# Reshaping a nanobody against a phosphopantetheine-binding protein

When a protein surface mixes leucines and valines with glutamates, a binder has to cover the greasy side chains without stranding charges away from water. The target here, a phosphopantetheine-binding protein from Actinomycetes, posed that problem for a nanobody. All structures and effects below were computed, and none has been confirmed by experiment.

Target sequence: MEAYPVAGVSWERFAEVLEPYMSRLTGGISRQTELEAAGLDSLSLVELVVVIETEWDVELPLDALNWDTFATAGTLFDAVTGVVARAK

Starting nanobody: QVQLVESGGGLVQAGDSLRLSCAASGLTFSDYVVGWFRQAPGREREFVASISWSGRTLYGTDSVKGRFAISRDNAKNTMYLQMNSLKPEDTAVYYCAAFQPLPGSGVESYWGQGTQVTVSS

The two are predicted to dock like this:
């Protein structure tokens, strides 16, 4: 049920949160979407963290706030769902 | 009205230290994610460090982590960036910023005017 929440985080809502930052993307967001190539930069990374933490009422841990975690939409989704699951 | 005012920049030699300050009025830093960005000529603005409302710190690159330390003094509504072991590549205008979430997955940002840091070899 990939359209439904994982640990209270739906892929659909997650993709909506990412969409404003994907200025160079020419298709839909998938787990394989490379975020930097799709338009995410240092400023928008910080803005995206603020939006994510507010949307799901969590604090991303320090070891999740790096370019490995933000490599693809999939790696970021998995990190966010893991944090939300532990916080709830 | 919101104001962020940076200070502490200057011209230094490689290996020196500087401490930047950002004083805020019109907002309470402890309610925001606040941080430092820098922009060198001909380059995009680059994230340096941030500190969340709960005090969690984040650093932009490994070369900054370990050399720079962000901190906040809530009583003075002031944020600091301690920059040690400065290198010529740290030369940039350093900006203080504060970020507030908005309904609908947006964010509002407030920015200072910047302070120049120049590191000569």
């Amino acid at each position: 049920m990939e359209a439904y929440p994982v640990a209270g985080v739906s892929w659909e809502r997650f993709a909506e949160v990412l969409e404003p930052y994907m200025s160079r993307l020419t298709g839909g967001i998938s787990r394989q979407t490379e975020l930097e190539a799709a338009g995410l930069d240092s400023l928008s990374l910080v803005e995206l963290v603020v939006v994510i933490e507010t949307e799901w009422d969590v604090e991303l841990p320090l070891d999740a706030l790096n370019w490995d975690t933000f490599a693809t939409a999939g790696t970021l989704f998995d990190a966010v769902t893991g944090v939300v699951a532990r916080a709830k | 009205q919101v104001q962020l005012v940076e200070s502490g920049g200057g011209l230094v030699q490689a290996g020196d230290s500087l401490r930047l300050s950002c004083a805020a009025s019109g907002l309470t830093f402890s309610d925001y994610v606040v941080g430092w960005f820098r922009q060198a000529p001909g380059r995009e603005r680059e994230f340096v460090a941030s500190i969340s409302w709960s005090g969690r710190t984040l650093y932009g690159t490994d070369s900054v982590k370990g050399r720079f330390a962000i901190s906040r003094d809530n009583a003075k509504n002031t944020m600091y960036l301690q920059m040690n072991s400065l290198k010529p590549e740290d030369t940039a205008v350093y900006y203080c910023a504060a970020f507030q979430p908005l309904p609908g997955s947006g964010v509002e940002s407030y920015w200072g005017q910047g302070t120049q840091v120049t590191v000569s070899s």

Numbering runs sequentially along each chain, with no antibody scheme. Every substitution was made in the nanobody, and each variant was compared with the reference, the best design up to that point. The first reference, the starting nanobody, had no reliably predicted binding mode.

## 1. S105G

S105G, in CDR3, was expected to make no real difference. Removing the serine side chain should loosen the loop, but the nanobody's placement remained uncertain, leaving no contacts to interpret. The reference stayed.

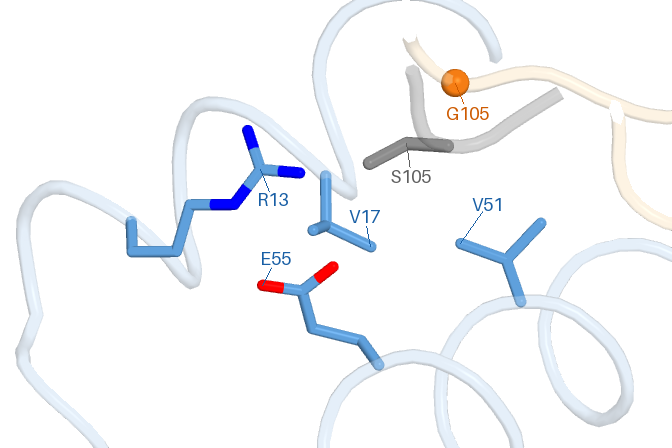
S105G near target Arg13, Val17, Val51 and Glu55, with the old side chain gray, the new one orange and target residues blue. These views use one predicted model apiece and draw its polar contacts as dashes; the text counts only contacts that most of the models share.

## 2. R56K and L58V

Together, R56K and L58V in CDR2 were expected to hurt. Both kept their chemical class while shrinking the side chain. Neither design docked convincingly, so contacts could not explain the decline, and the pair was dropped.

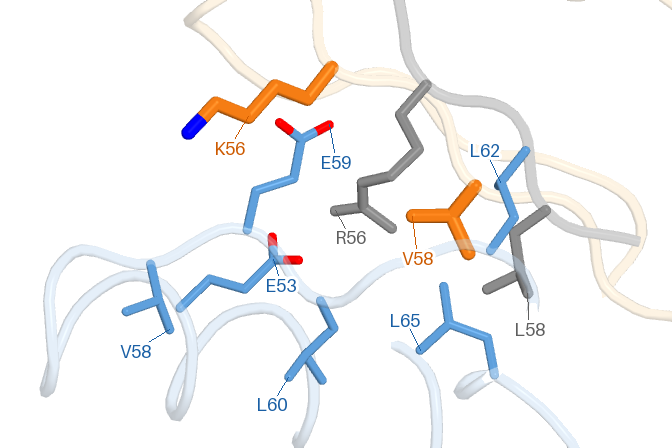
R56K and L58V near target Glu53, Val58, Glu59, Leu60, Leu62 and Leu65.

## 3. L58W

L58W was expected to help greatly. A defined complex appeared, in which Trp58 lay against target Leu45, Val46, Val49, Leu62 and Leu65 and hydrogen-bonded to the Leu65 backbone. The broad indole ring, with its NH donor, probably anchored the nanobody by covering this nonpolar patch. This variant became the reference.

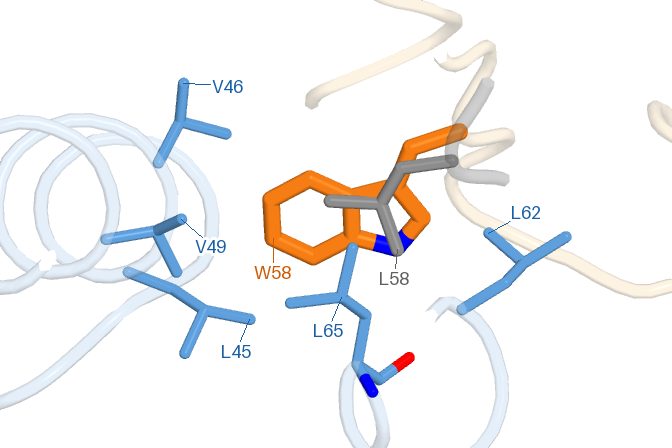
L58W with target Leu45, Val46, Val49, Leu62 and Leu65.

## 4. S52N, S105P and G106R

The combination of S52N in CDR2 with S105P and G106R in CDR3 was expected to help, and it was carried forward. Pro105 traded serine's hydrogen bonds to target Arg13 and Glu55 for packing against Val51 and Glu55, while nanobody Val107 gained contact with target Val50. Asn52 lost serine's bond to target Glu59, and Arg106, like the glycine before it, only grazed target Val51. Better nonpolar contact by CDR3 may have contributed, but no single substitution could be credited.

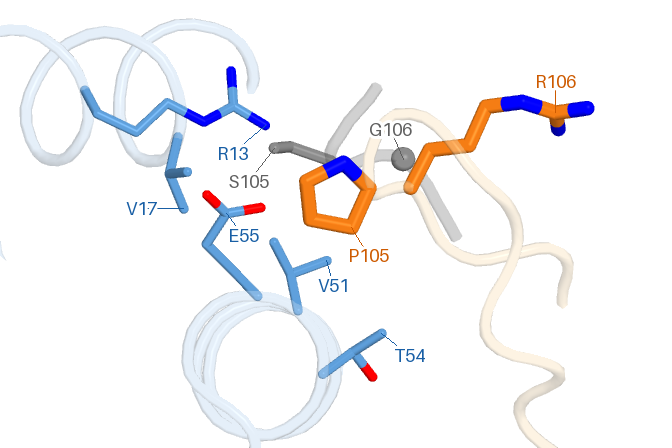
S105P and G106R with target Arg13, Val17, Val51, Thr54 and Glu55.

## 5. S109N

S109N in CDR3 left the expected binding about the same. Asparagine hydrogen-bonded to target Glu47, which serine had only brushed. Such a bond may merely replace one with water, and the substitution was not kept.

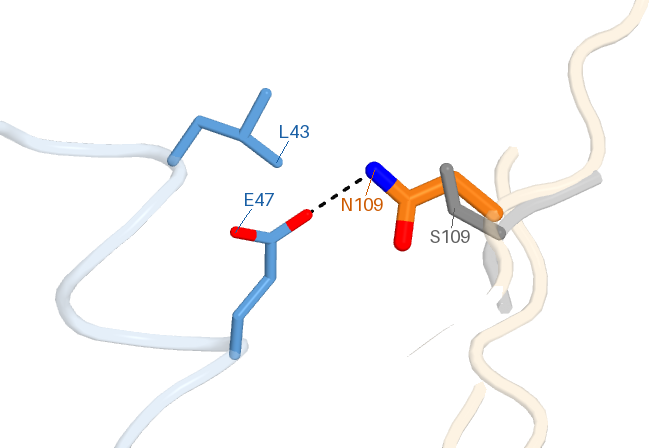
S109N beside target Leu43 and Glu47.

## 6. S54R

With S54R in CDR2, neither help nor harm was expected. Serine's hydrogen bond to target Glu59 disappeared, and arginine hardly reached that residue. A nearby opposite charge thus did not guarantee a salt bridge, and Ser54 stayed.

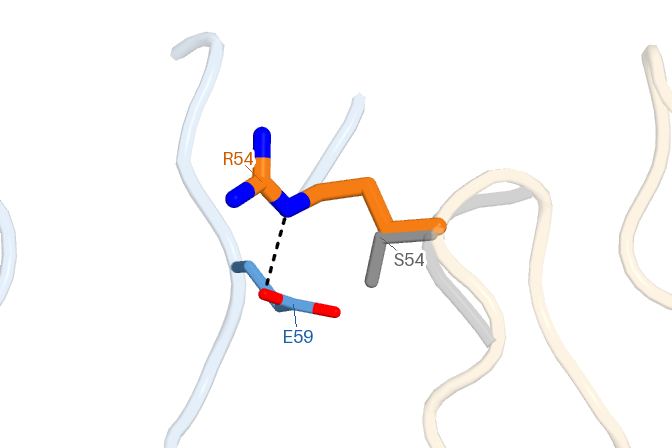
S54R beside target Glu59.

## 7. N52S, W58F and P105G

N52S, W58F and P105G were expected to hurt badly. The defined complex vanished, along with the contacts of Trp58 and Pro105. Ser52 had been compatible with docking in variant 3, so suspicion fell more on the smaller, donor-free ring of Phe58 or the flexibility of Gly105. The set was discarded.

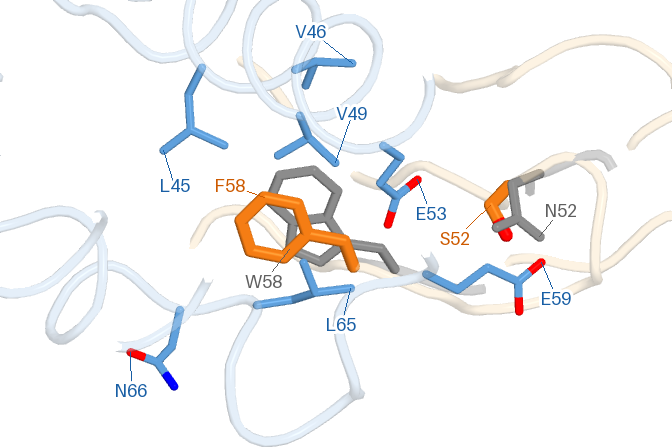
W58F and N52S with target Leu45, Val46, Val49, Glu53, Glu59, Leu65 and Asn66.

## 8. R56E, P101G and S109Q

Severe harm was expected from R56E in CDR2 with P101G and S109Q in CDR3, and they were rejected. In the reference, Arg56 formed a salt bridge with target Glu53, bonded to the Leu60 backbone and lay against Glu59 and Leu65, while Pro101 rested on target Thr54. The variant had no dependable placement. Charge reversal among glutamates was a plausible cause, though the CDR3 changes may have shared the blame.

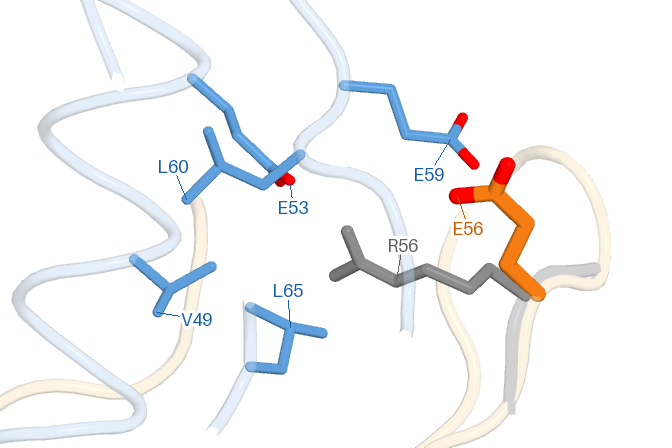
R56E, laid onto the earlier design's pose, with target Val49, Glu53, Glu59, Leu60 and Leu65.

## 9. W53T and W58Y

Pairing W53T with W58Y in CDR2 was expected to hurt greatly. Thr53 lost tryptophan's packing on target Glu53. Tyr58 kept target Leu62 and Leu65 but left Leu45, Val46 and Val49, bonding instead to Glu53 and the Leu60 backbone. Nanobody Arg56 also lost its salt bridge, suggesting that tyrosine competed for its partner while covering less of the patch. Both tryptophans stayed.

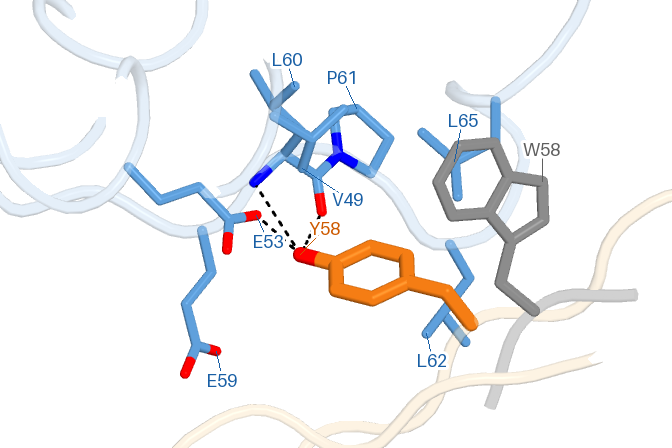
W58Y with target Val49, Glu53, Glu59, Leu60, Pro61, Leu62 and Leu65.

## 10. R56G, T57F and F99I

R56G and T57F in CDR2, plus F99I in CDR3, were expected to do considerable harm and were not kept. Glycine gave up all of Arg56's contacts, and Phe57 stayed as peripheral as threonine. Phe99 had covered target Leu43, Val46 and Glu47, whereas isoleucine packed only against Val50. Two well-connected side chains went at once, so either could have mattered.

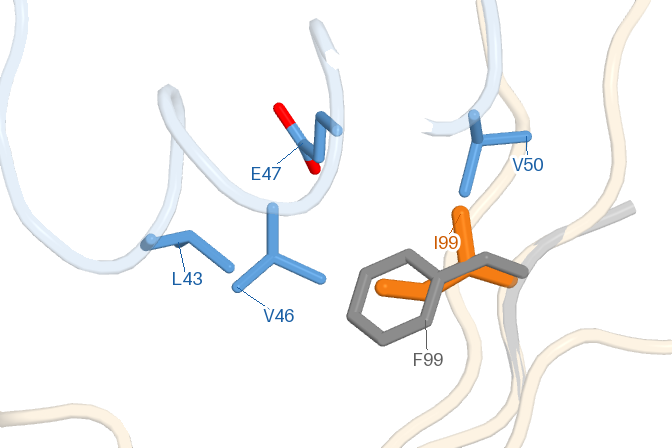
F99I with target Leu43, Val46, Glu47 and Val50.

## 11. W58L

The reversion W58L was expected to hurt. Leucine still touched target Leu62 and Leu65, but lost Leu45, Val46, Val49 and the backbone hydrogen bond. Nanobody Arg56 also parted from target Leu65. This isolated change suggested that hydrophobicity alone could not replace the indole's reach and donor, and Trp58 was retained.

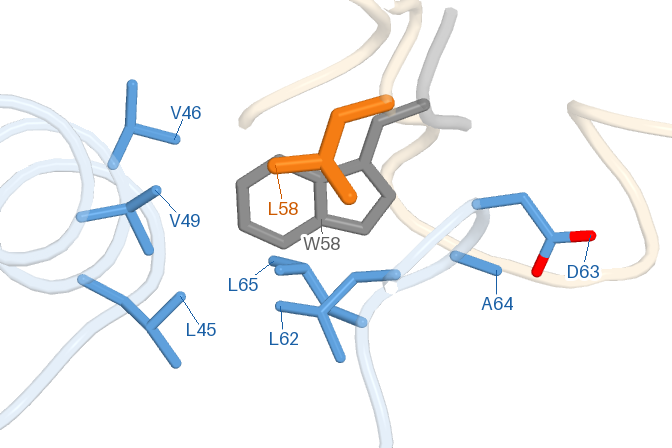
W58L with target Leu45, Val46, Val49, Leu62, Asp63, Ala64 and Leu65.

## 12. V33L and T57V

V33L in CDR1 and T57V in CDR2 were expected to help, giving a new reference. Leu33 met target Val50 as valine had, Val57 remained at the fringe of target Leu62, and nanobody Arg56 stopped packing against target Glu59. A snugger nonpolar fit was possible, but the contacts did not explain the gain.

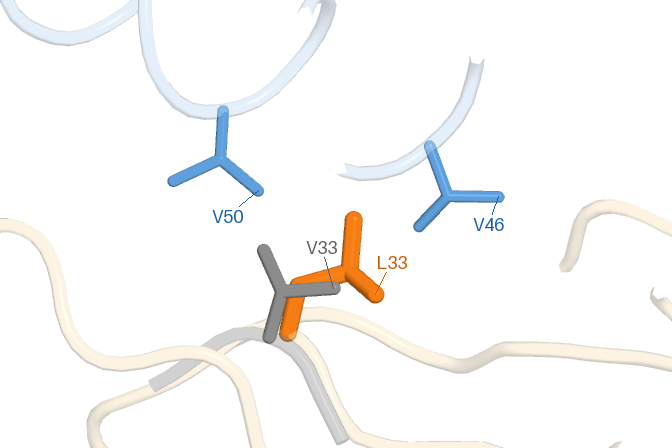
V33L with target Val46 and Val50.

## 13. W53K, G104Q and P105W

Little net effect was expected from W53K in CDR2 with G104Q and P105W in CDR3. Lys53 made no lasting contact, replacing an already marginal one, and Gln104 lost glycine's backbone bond to target Arg13. Trp105 left target Val51 and Thr54 for Arg13, Glu16 and Val17, keeping Glu55. Gains and losses may have cancelled, and the reference stood.

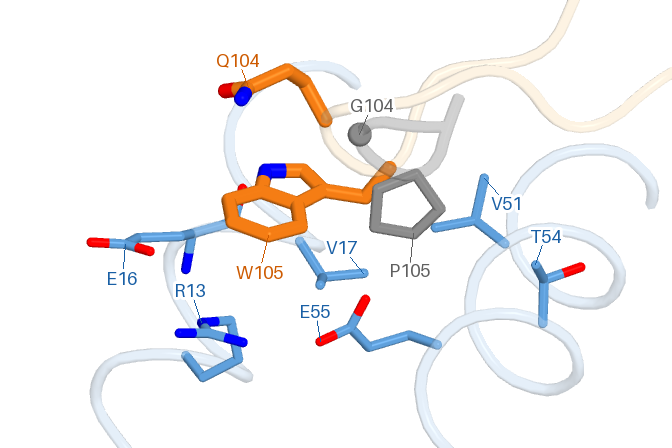
P105W and G104Q with target Arg13, Glu16, Val17, Val51, Thr54 and Glu55.

## 14. P105S

On its own, P105S was expected to be roughly neutral. Serine exchanged proline's packing on target Val51, Thr54 and Glu55 for hydrogen bonds to Arg13 and Glu55, while nanobody Gly104 lost its bond to Arg13. Either arrangement seemed to serve, which cautioned against crediting proline for variant 4. Pro105 remained.

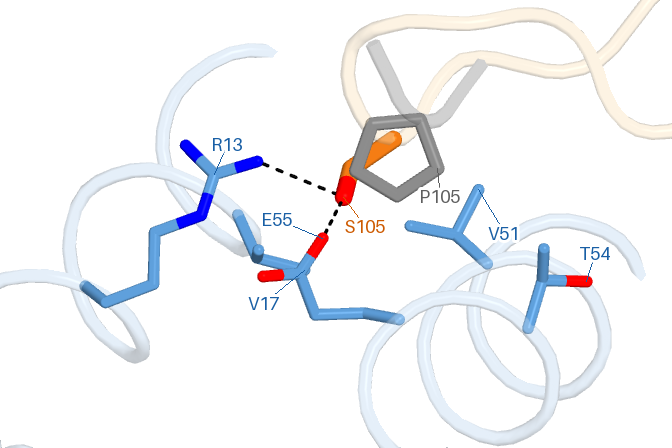
P105S with target Arg13, Val17, Val51, Thr54 and Glu55.

## 15. P101V, P105Y and S109D

P101V, P105Y and S109D, all in CDR3, were expected to hurt substantially and were discarded. Val101 and Tyr105 both still packed against the target, but Asp109 placed a negative charge next to target Glu47. Nanobody Trp58 also lost target Leu62 and its backbone bond to Leu65. Since neutral Asn109 had been tolerated, repulsion was a reasonable, though unisolated, explanation.

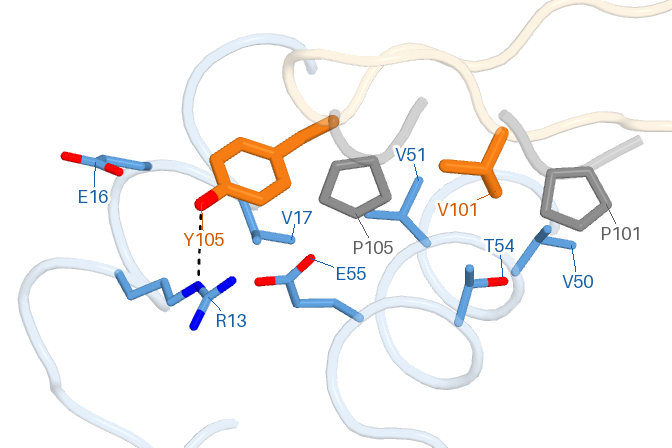
P105Y and P101V with target Arg13, Glu16, Val17, Val50, Val51, Thr54 and Glu55.

## 16. F99H, R106G and V107K

A large loss was expected when F99H, R106G and V107K were combined in CDR3. No reliable complex remained. Phe99 had covered target Leu43, Val46 and Glu47, and Val107 had met Glu47, Val50 and Val51, whereas Arg106 had scarcely touched the target. Polar replacements probably suited this largely greasy helix face poorly, and the reference was unchanged.

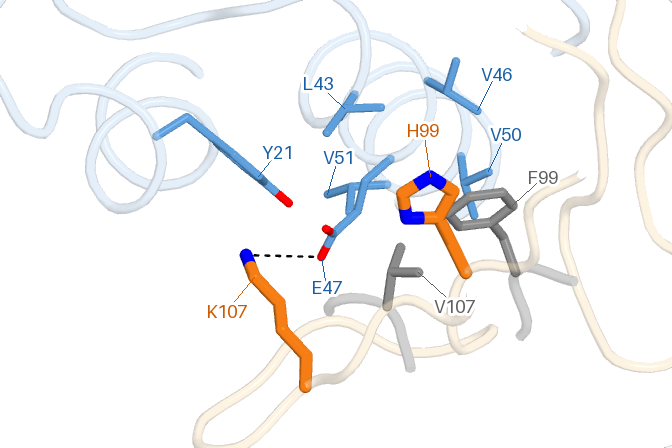
F99H and V107K with target Tyr21, Leu43, Val46, Glu47, Val50 and Val51.

## 17. N52D

N52D alone was expected to hurt badly. Asparagine had only skimmed target Glu59, but the similarly shaped aspartate put a like charge beside it, and nanobody Trp58 lost contact with target Leu62. With serine and asparagine both workable here, repulsion was the likely cause. Asn52 stayed.

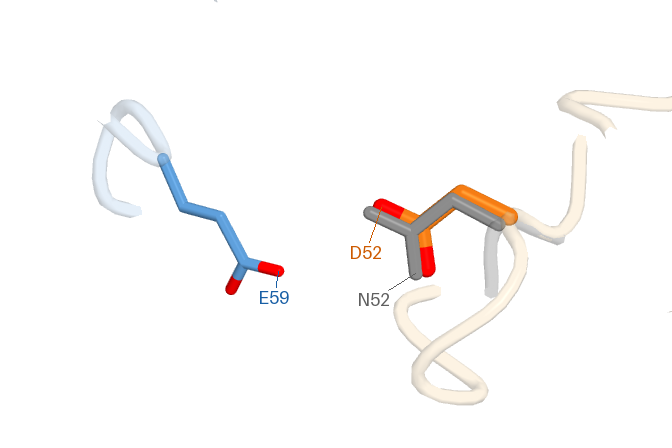
N52D beside target Glu59.

## 18. W58F and F99N

W58F with F99N was expected to hurt severely and was rejected. Both side chains that had covered target Val46 and its neighbours shrank, one turning polar, and the nanobody no longer docked convincingly. Their separate contributions could not be resolved.

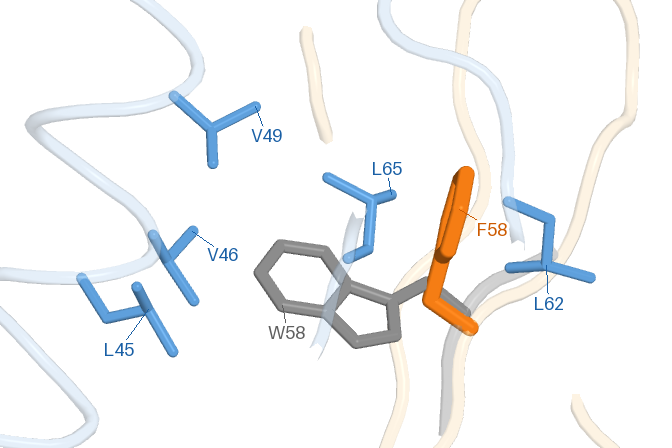
W58F, laid onto the earlier design's pose, with target Leu45, Val46, Val49, Leu62 and Leu65.

## What the predictions favor

The best design was variant 12, which carried V33L, S52N, T57V, L58W, S105P and G106R. It had a confidently modelled interface and was expected to bind far better than the starting nanobody.

Final nanobody: QVQLVESGGGLVQAGDSLRLSCAASGLTFSDYLVGWFRQAPGREREFVASINWSGRVWYGTDSVKGRFAISRDNAKNTMYLQMNSLKPEDTAVYYCAAFQPLPGPRVESYWGQGTQVTVSS

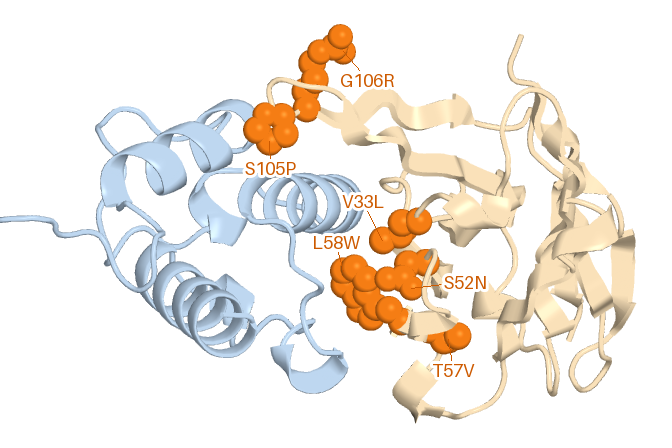
The whole final complex, with the target pale blue, the nanobody pale orange and side chains that differ from the start as orange spheres.

The predictions favored, above all, tryptophan at nanobody position 58, spanning the target's Leu45, Val46, Val49, Leu62 and Leu65 and bonding to its backbone. They also supported nonpolar cover for target Leu43, Val46, Val50 and Val51, supplied by nanobody Leu33, Phe99, Pro101 and Val107 with framework Phe37, Phe47 and Trp111. At the acidic edge, nanobody Arg56 paired with target Glu53. Evidence for these supporting residues came only from contacts and combined substitutions.

Nanobody positions 54 and 105 were more forgiving, and an extra hydrogen bond from position 109 brought no expected gain. The predictions argued against smaller side chains at 58, probably against polar ones at 99 and 107, and against new negative charges facing the target's glutamates, clearly at 52 and probably at 56 and 109.